The target is a response regulator receiver protein from Rubinisphaera, and the binder is a minibinder of 89 residues.

Target sequence: MARILIVDDEPIYRRCLEHALSRHGYEVDLADAPASAVESVLRSNPDLMICDWCLGAGVTGLDVRNALADVSLKSIAITGMTDLSLLEQASDAFDSLLFKPFTIEQLLKLVDSMLAEGSNKIADNVIVESTGTTE

Starting binder sequence: GLSSTYKVKFKDKNGNEVEANVFMEEDDEKDIFDVDIDLEIKDKDGNITYESYSKRVSLDELVKMVFSDPEYIEDIRASNGFRIHPYSR

Predicted structure:
């Protein structure tokens, strides 16, 4: 079962992301700042990080990515599309961008796609035991 | 309870520039939220008008709203035009 870290300083938006991903079958950890994101990565070793670019008080997803510079971790930045220089920073720091506004389908499709790639994948057929054998 | 705010900018069906300020607050009832939406609407001539909406929603509806904001806001505006605030001036 894949584990996703959400980094977002807005508690209700963070709750909405958690709800959507959990209903899709993912385990979800939450963080609201670079320090708590690092703590969560060290504690649970997530398969994917989703990070809002704007984290309040001048803190950005770049601060989070820099705090995790030595960690191989697939990452998505959530951003509003306003400034080309911001887009370049986010694109350089994260593996993918997800632009606001986006649908739940867009979020889940991107997440599923990124988790199917590389050595980090936990294939859905490995998790199939929860659907094919016990019900 | 928990509260959050965010802004979203979009162009509405008439080509107006809209800045939506959304305030969300967790209600005393579990997984129920109070949502206030304040719109600043700027037409192509630069005239500014304001609209305000309030709604009490479940977590499932809140998730739809957050991830479909421009469309959801336009639906609220197009439907009953539920205008909550007498203070929109």
């Amino acid at each position: 079962m894949a584990r996703i870290l959400i980094v977002d300083d807005e508690p209700i938006y963070r709750r909405c992301l958690e709800h959507a991903l959990s209903r899709h079958g993912y385990e979800v950890d939450l963080a609201d700042a670079p320090a708590s994101a690092v703590e969560s990565v060290l504690r649970s070793n997530p398969d994917l990080m989703i990070c809002d670019w704007c984290l309040g008080a001048g803190v950005t997803g770049l601060d989070v990515r820099n705090a995790l510079a030595d960690v191989s971790l697939k990452s998505i930045a959530i951003t509003g599309m306003t400034d080309l220089s911001l887009l370049e920073q986010a694109s350089d720091a994260f593996d993918s961008l997800l632009f606001k506004p986006f649908t739940i389908e867009q979020l889940l499709k991107l997440v599923d796609s990124m988790l199917a790639e590389g050595s980090n994948k936990i294939a859905d057929n490995v998790i199939v035991e929860s659907t094919g054998t016990t019900e | 309870g928990l509260s959050s705010t965010y802004k979203v900018k979009f162009k509405d069906k008439n080509g107006n520039e809209v800045e939506a300020n959304v305030f969300m607050e967790e209600d005393d009832e579990k997984d129920i939220f109070d949502v206030d939406i304040d719109l600043e609407i700027k037409d192509k001539d630069g005239n500014i008008t304001y609209e305000s909406y309030s709604k009490r929603v479940s977590l499932d509806e809140l998730v739809k709203m957050v991830f479909s904001d421009p469309e959801y806001i336009e639906d609220i505006r197009a439907s009953n035009g539920f205008r909550i605030h007498p203070y929109s001036r």

Nothing here was tested in a laboratory: the structures and every effect on binding are a model's predictions.

Problem: The starting design is the first incumbent. The first trial makes one change, L62E, in the middle of the binder's helix 1. It swaps a greasy side chain for a negatively charged one. What happens to predicted binding?

Solution: Predicted binding is greatly reduced, so the starting design remains the incumbent. In it, the binder's L62 rests against I12 and C16 of the target. With E62, the model no longer settles on a pose clear enough to read contacts from. A likely reason is that a charged side chain is a poor match for such a nonpolar spot.

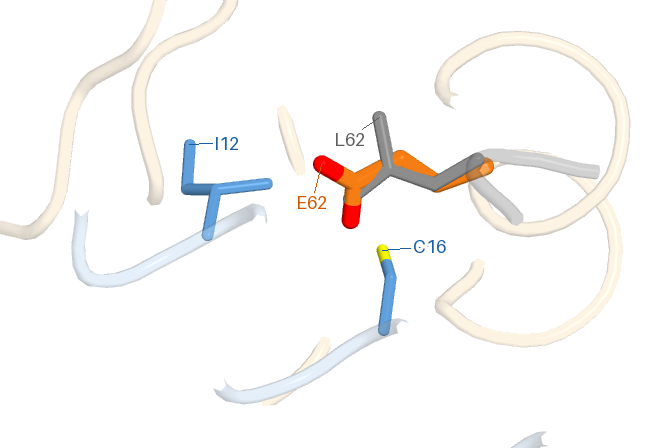
L62E on the binder, with the old side chain in gray, the new one in orange and the target's I12 and C16 in blue. The close-ups each come from a single predicted structure, whose polar contacts are dashed; the discussion ignores those that don't recur across predictions.

Problem: Further along helix 1, the next trial makes the change V66A. The side chain stays nonpolar but becomes smaller. Does the binder need the missing bulk?

Solution: Predicted binding is essentially unchanged, and the incumbent is kept as it is. V66 touches the target's Y13. A66 still touches Y13, reaches C16 as well, and its backbone hydrogen-bonds to Y13. Elsewhere, the backbones of the binder's F67 and the target's F102 also form a hydrogen bond. These gains may make up for the lost bulk.

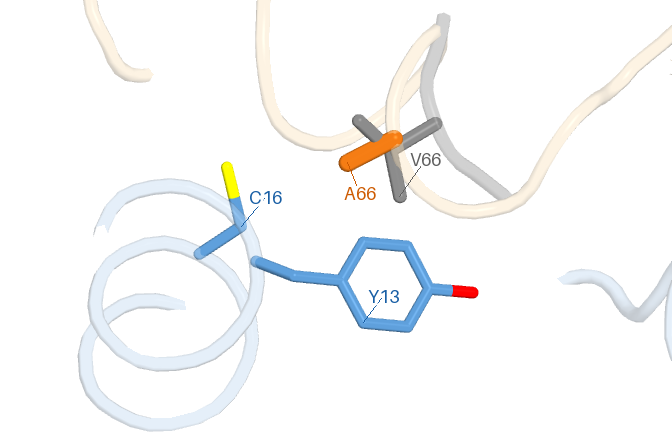
V66A on the binder, beside the target's Y13 and C16.

Problem: The trial after that moves to strand 2 with the change M24S. A long, flexible, nonpolar side chain gives way to a short polar one. How much does this position matter?

Solution: The change leaves predicted binding about the same, so M24 stays in the incumbent. M24 lies against the target's I12, while S24 hardly reaches it. Two contacts appear elsewhere: the binder's L2 now meets R15 of the target, and its V66 meets C16. Perhaps they offset what the smaller serine gives up.

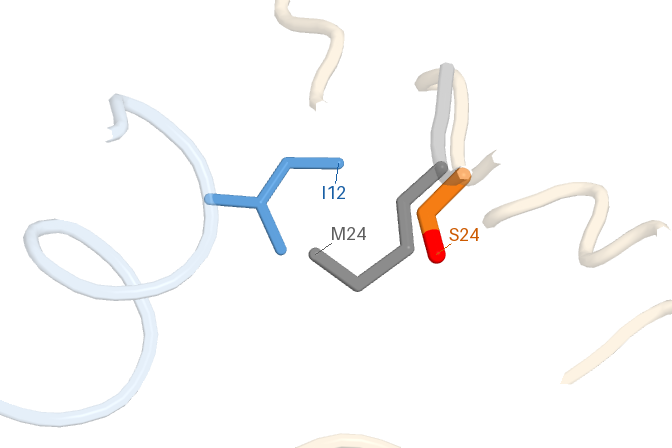
M24S on the binder, beside the target's I12.

Problem: Three changes now go in together: M24W on strand 2, with L62F and V63L side by side on helix 1. All the new side chains are nonpolar, and two are large and aromatic. Is more greasy surface a gain?

Solution: This version ranks lower than the incumbent, which is retained. In the incumbent, M24 touches the target's I12, L62 touches I12 and C16, and V63 touches C16, H19 and I104. None of the replacements has a dependable pose, so their contacts cannot be compared. Added size may simply fit badly here, but the trial cannot say which change is responsible.

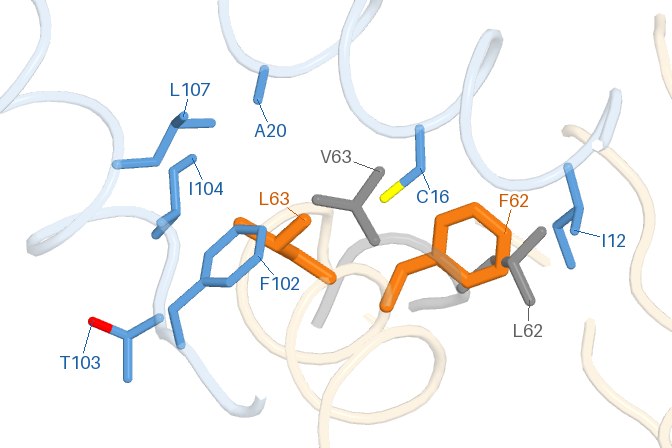
V63L and L62F on the binder, near the target's I12, C16, A20, F102, T103, I104 and L107.

Problem: The next trial pairs Y6M, on strand 1, with S68N, in the loop just after helix 1. One change removes an aromatic ring; the other exchanges one polar side chain for a larger one. Where does the pair rank?

Solution: The pair ranks higher, and the incumbent now carries M6 and N68. Residue 6 has no lasting contact with the target before or after. S68 has none either, but N68 reaches the target's P101, and the binder's V66 now touches C16 too. The longer asparagine plausibly helps by reaching the target, though the two changes were not tested apart.

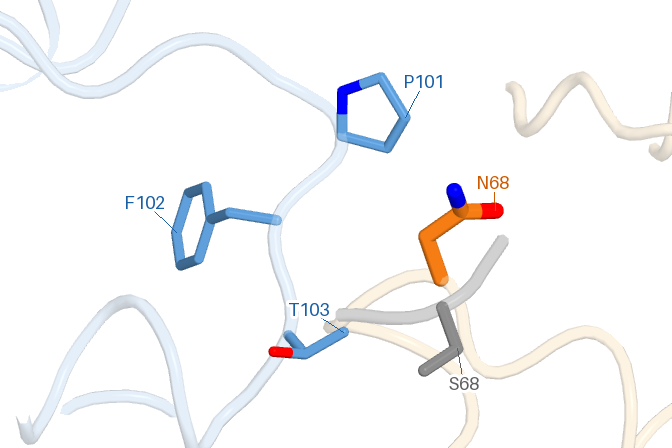
S68N on the binder, near the target's P101, F102 and T103.

Problem: A trio follows: E25K on strand 2, with D60A and F67Q on helix 1. The first reverses a charge, the second removes one, and the third replaces an aromatic ring with a polar side chain. What is the combined effect?

Solution: The trio is predicted to bind much worse, and none of it is carried forward. In the incumbent, E25 only grazes the target's I12. D60 does more, with a hydrogen bond to H19 and a salt bridge to R23, while F67 sits among C16, L17, F102 and I104. The new pose is too uncertain to show what replaces these contacts. Losing the negative charge opposite R23 and the ring among nonpolar neighbors could both hurt, but their shares are unknown.

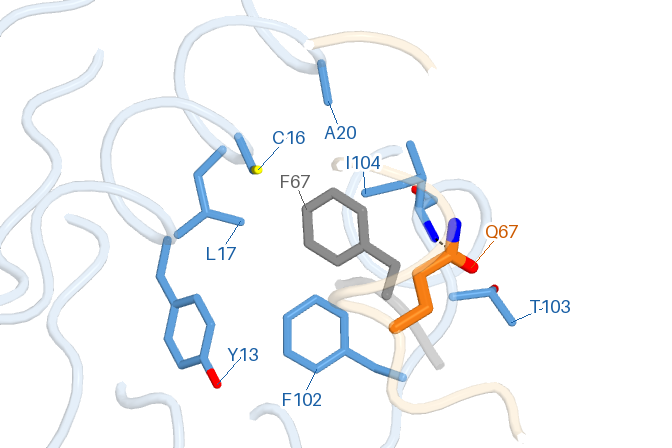
F67Q on the binder, near the target's Y13, C16, L17, A20, F102, T103 and I104.

Problem: Another trio brings in large aromatic side chains: S3Y on strand 1, and D60W and V66W on helix 1. Can rings do the work at these positions?

Solution: Together they are predicted to weaken binding, so the incumbent stands. Y3 only brushes the target's E10, P11 and I12, little more than S3 did. W60 touches H19, R23 and I104, but D60's hydrogen bond to H19 and salt bridge to R23 are gone. W66 keeps Y13 and loses C16. One plausible cost is that tryptophan cannot replace aspartate's charge beside R23, though the trial does not isolate that change.

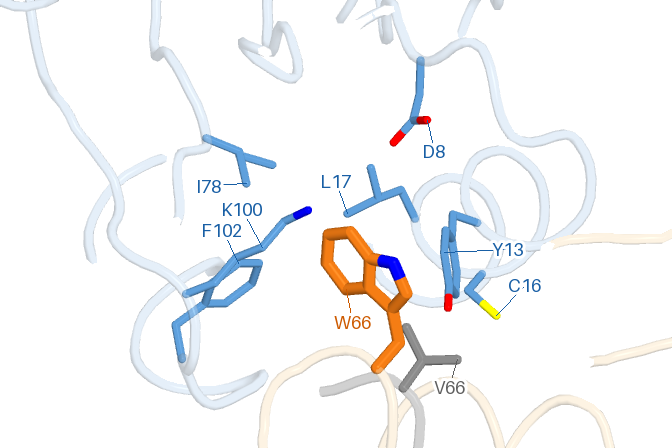
V66W on the binder, near the target's D8, Y13, C16, L17, I78, K100 and F102.

Problem: A single change comes next, S4G on strand 1. Glycine has no side chain beyond a hydrogen atom, so anything the serine side chain does must go. What does that do to the ranking?

Solution: S4G is predicted to improve binding, and G4 joins the incumbent. Yet the contacts seem to point the other way. S4 hydrogen-bonds to the target's E10 and to the backbone of I12, and it also lies against I12. G4 barely meets I12, and the binder's L2 loses its contact with P11. Nothing in these contacts explains the gain; they show only that the serine's hydrogen bonds are not essential in the prediction.

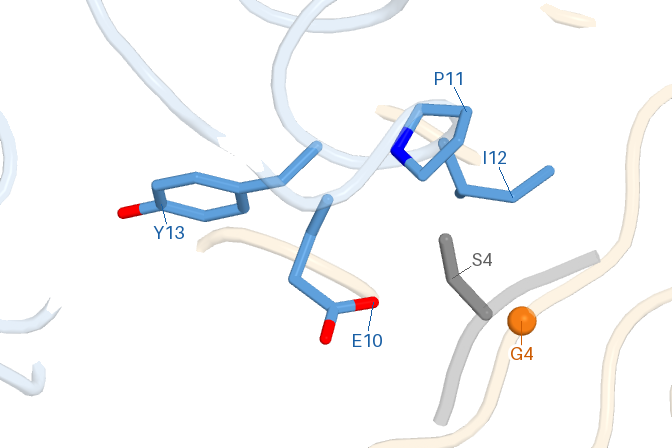
S4G on the binder, near the target's E10, P11, I12 and Y13.

Problem: Three changes are made at once: V66N and F67L near the end of helix 1, and R89L at the binder's last residue. One nonpolar side chain becomes polar, an aromatic one becomes aliphatic, and a positive charge disappears. Does the combination hold up?

Solution: Predicted binding is reduced, and the incumbent is unaltered. V66 had touched the target's Y13 and C16, whereas N66 meets T103 instead. F67 had rested against L17, F102 and I104; L67 keeps no steady contact. Residue 89 touches nothing in either version. The whole pose moves, and the binder's D69 picks up P101. Trading the nonpolar V66 and the ring of F67 for less suitable side chains may be the cause, but the shift blurs the comparison.

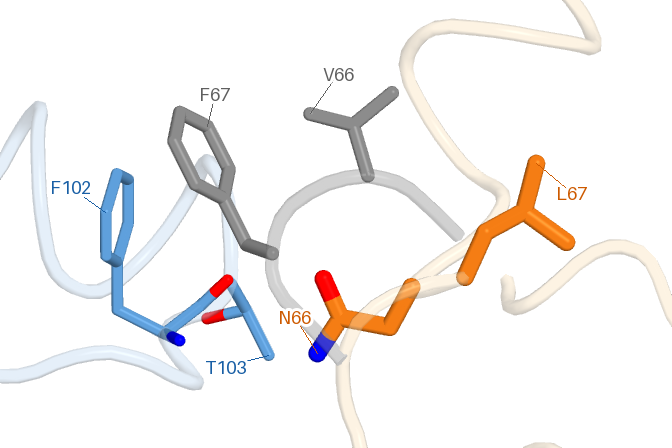
F67L and V66N on the binder, near the target's F102 and T103, with the old binder laid onto the new pose.

Problem: Helix 1 alone is altered in the following trial, with V63H, V66T and F67W. Two nonpolar side chains become more polar, and one aromatic side chain becomes a larger one. What is the result?

Solution: This combination is predicted to impair binding severely, and it is dropped. V63 had touched the target's C16 and I104, V66 had touched Y13 and C16, and F67 had touched L17, F102 and I104. No reliable pose remains for the new side chains. Added polarity at 63 and 66 is a reasonable suspect, as is the bulk of W67, but the trial cannot separate them.

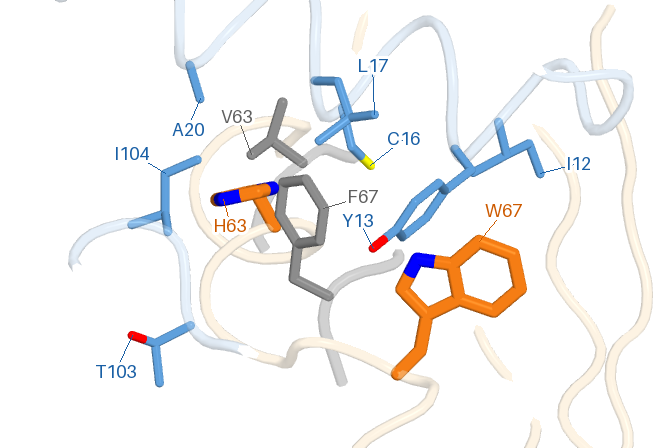
F67W and V63H on the binder, near the target's I12, Y13, C16, L17, A20, T103 and I104.

Problem: Now F33W on strand 3 is combined with V63L and F67K on helix 1. The first two stay nonpolar; the third puts a positive charge where a ring was. How does this version compare with the incumbent?

Solution: It ranks far lower, and the incumbent does not change. F33 lies on the target's I12, V63 on C16 and I104, and F67 on L17, F102 and I104. The replacements have no trustworthy placement. A charged lysine is poorly suited to the mostly nonpolar surroundings of F67, which may account for some of the loss, though all three changes are in play.

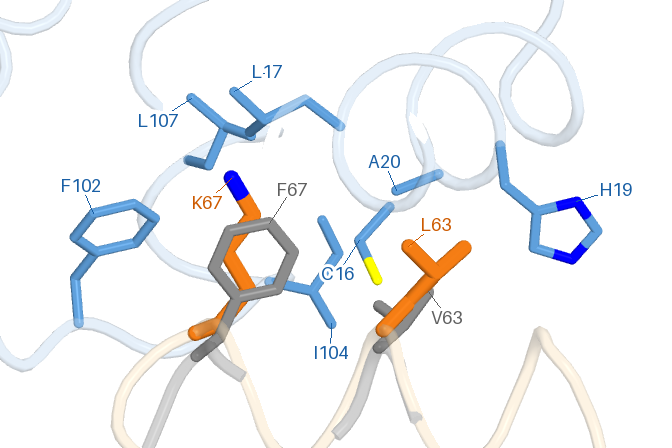
F67K and V63L on the binder, near the target's C16, L17, H19, A20, F102, I104 and L107, with the variant laid onto the earlier design's pose.

Problem: The next trial also has three parts: F33E on strand 3, L59M on helix 1, and S88D in the loop near the binder's end. Two of them add negative charge. What should the reader expect?

Solution: Predicted binding falls sharply, and the incumbent is kept. F33 had rested on the target's I12, but E33 has no steady contact. M59 still touches R15 and H19 and adds C16, while residue 88 touches nothing before or after. The pose shifts, costing the binder's L2 its contact with R15 and D31 its salt bridge to the same residue. A charged side chain is a poor partner for I12, so F33E is a plausible contributor, not a proven one.

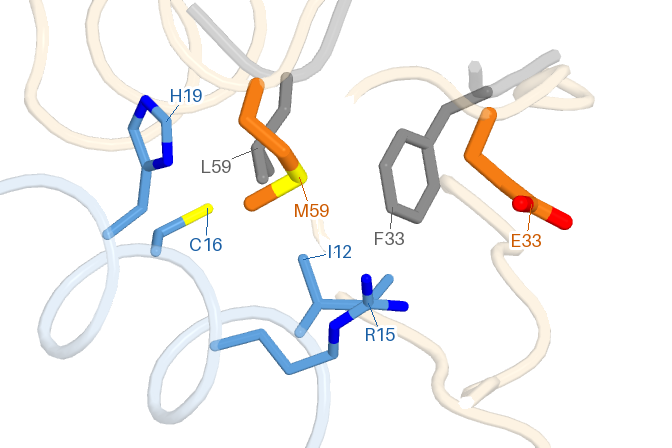
L59M and F33E on the binder, near the target's I12, R15, C16 and H19.

Problem: Two conservative changes follow: I76V on helix 2 and I84V in a loop. Each trims a little from a nonpolar side chain. Is there any effect?

Solution: Predicted binding holds level, so neither change is adopted. Residues 76 and 84 have no lasting contact with the target in either version. Valine is only slightly smaller than isoleucine, which fits so small an effect.

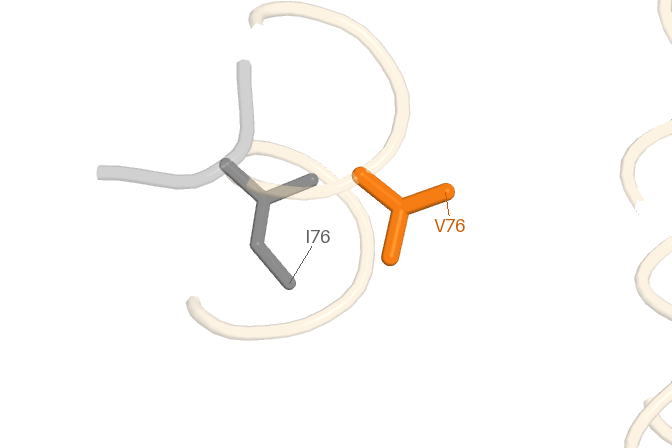
I76V on the binder, with no target residue close enough to be drawn.

Problem: Position 66 on helix 1 returns, this time alone, with the change V66G. Alanine was tried here earlier; glycine goes one step further. Does that step matter?

Solution: V66G is predicted to bind worse, and V66 remains in the incumbent. V66 touches the target's Y13 and C16, and G66 keeps no steady contact with either. Alanine, tried in an earlier incumbent, still touched both and held its rank. The likely lesson is that a small nonpolar side chain can be enough here, but no side chain is too little.

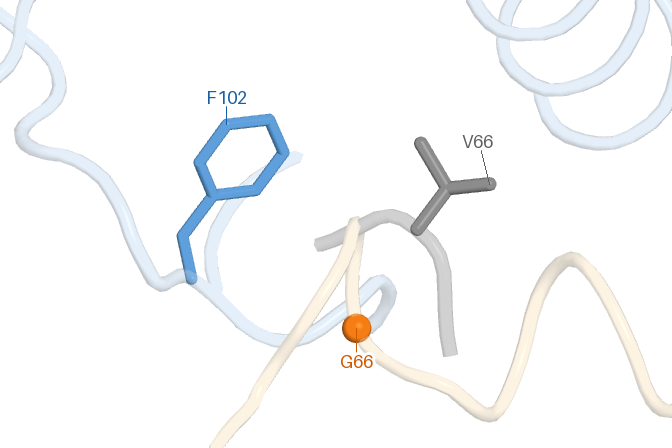
V66G on the binder, near the target's F102, with the old binder laid onto the new pose.

Problem: Near the start of strand 1, a trial makes the single change L2R. A nonpolar side chain becomes a long, positively charged one. Does it find a use?

Solution: The change is predicted to weaken binding, and L2 is retained. In the incumbent, L2 lies against the target's R15. R2 loses that contact and only skims P11 and I12. Both arginines are positively charged, so repulsion between them is a plausible reason.

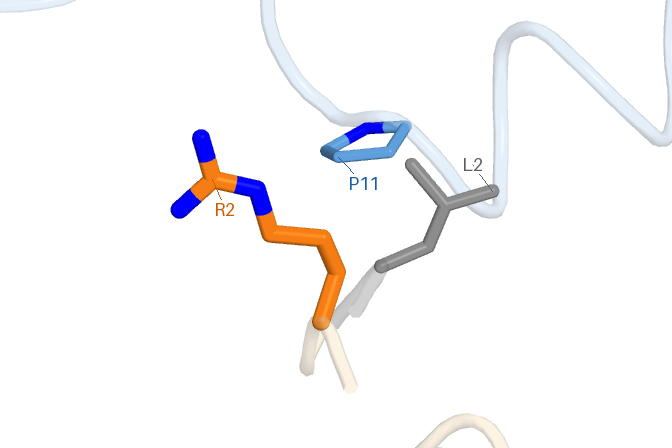
L2R on the binder, near the target's P11, with the old binder laid onto the new pose.

Problem: Three loop positions change together: D69Q, N80G and I84V. The first removes a negative charge, the second a side chain, and the third a little bulk. Where does this set leave the design?

Solution: The set is predicted to strengthen binding, and the incumbent takes on Q69, G80 and V84. None of these positions has a steady contact with the target before or after, so the contacts do not explain the gain. I84V was also in the earlier pair that made no difference, but credit cannot be divided within this set.

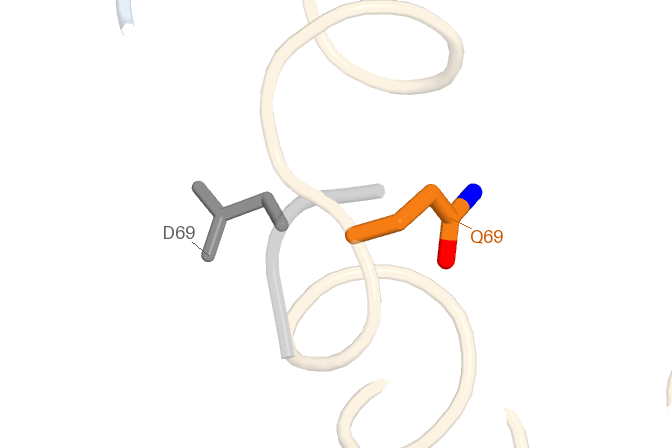
D69Q on the binder, with the old binder laid onto the new pose and no target residue close enough to be drawn.

Problem: The next trio is D75Q on helix 2, with G81S and H85S in the loop that follows. Again a negative charge goes, and two positions become serine. Does the ranking move?

Solution: It does: this version is predicted to bind better, and Q75, S81 and S85 enter the incumbent. As in the previous trial, none of the altered residues steadily touches the target in either version. The cause is not visible at the interface, and the three changes share the result.

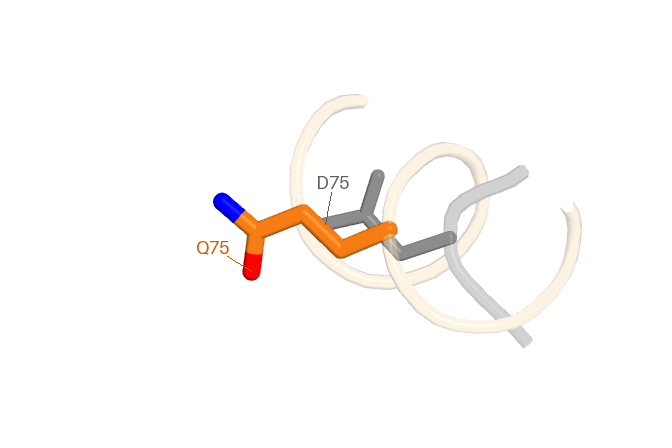
D75Q on the binder, with no target residue close enough to be drawn.

Problem: Finally, position 67 on helix 1 is changed by itself, F67M. Methionine is nonpolar and flexible, but it has no ring. Can it stand in for phenylalanine?

Solution: F67M ranks lower, and F67 is kept. F67 touches the target's Y13, C16, L17, F102, T103 and I104. M67 holds on to Y13, C16, L17 and F102, and its backbone hydrogen-bonds with that of F102, but T103 and I104 are lost. The binder's L62 also loses I12. The broad, rigid ring probably fills this site better than a flexible chain does.

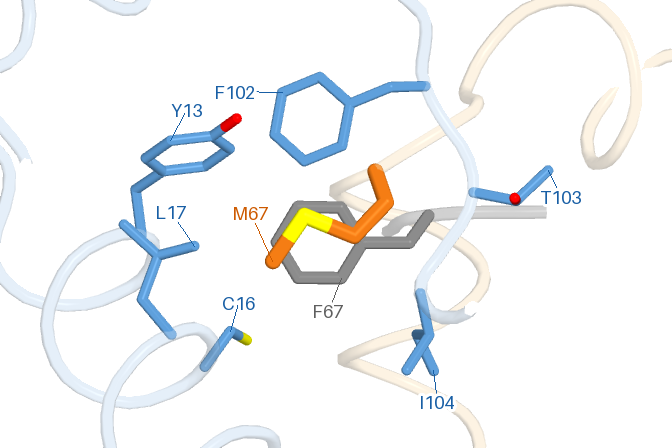
F67M on the binder, near the target's Y13, C16, L17, F102, T103 and I104.

The best design overall is therefore the last incumbent. It differs from the start by Y6M, S68N, S4G, D69Q, N80G, I84V, D75Q, G81S and H85S, and it is predicted to bind far better.

Final binder sequence: GLSGTMKVKFKDKNGNEVEANVFMEEDDEKDIFDVDIDLEIKDKDGNITYESYSKRVSLDELVKMVFNQPEYIEQIRASGSFRVSPYSR

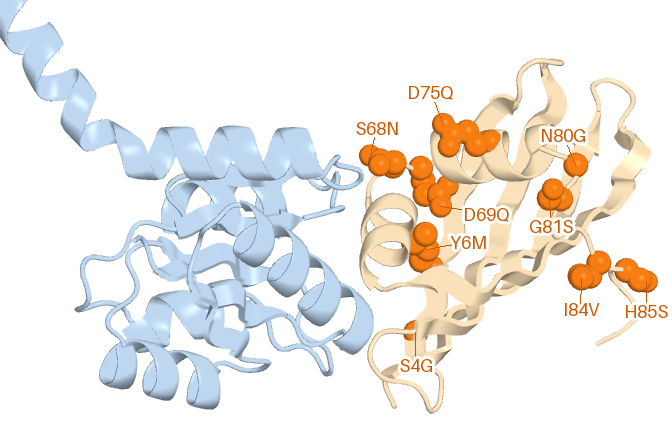
The whole final complex, with the target in pale blue, the binder in pale orange and the side chains that differ from the start as orange spheres.

What does this target want from a binder? The predictions favor a nonpolar face on helix 1, set against the target's I12, Y13, C16, L17 and the stretch from F102 to I104. Position 67 is best served by phenylalanine: methionine alone is worse, and leucine, tryptophan, glutamine and lysine all appear only in combinations that lose. Position 62 should stay nonpolar, since glutamate alone is very costly. Leucine is the safe choice there, as phenylalanine was tried only in a losing group. Position 66 needs some nonpolar side chain; alanine holds level, but glycine does not. Valine at 63 looks sound, though its replacements were never tested alone.

Around that face, the binder's L2 and L59 lie along the target's R15, and arginine at position 2 is best avoided. F33 and M24 cover I12. Serine at 24 is tolerated, while the evidence for F33 comes only from combined changes. Negative charge suits the edge near the target's R15, H19 and R23, where D31 and D60 sit. Both trials that replaced D60 lose, but each also changed other residues, and D31 itself was never changed.

Not every hydrogen bond is worth protecting, as S4G shows. Changes away from the interface can also raise the predicted ranking, as the two loop-centered sets do, but their contacts give no rule for choosing them.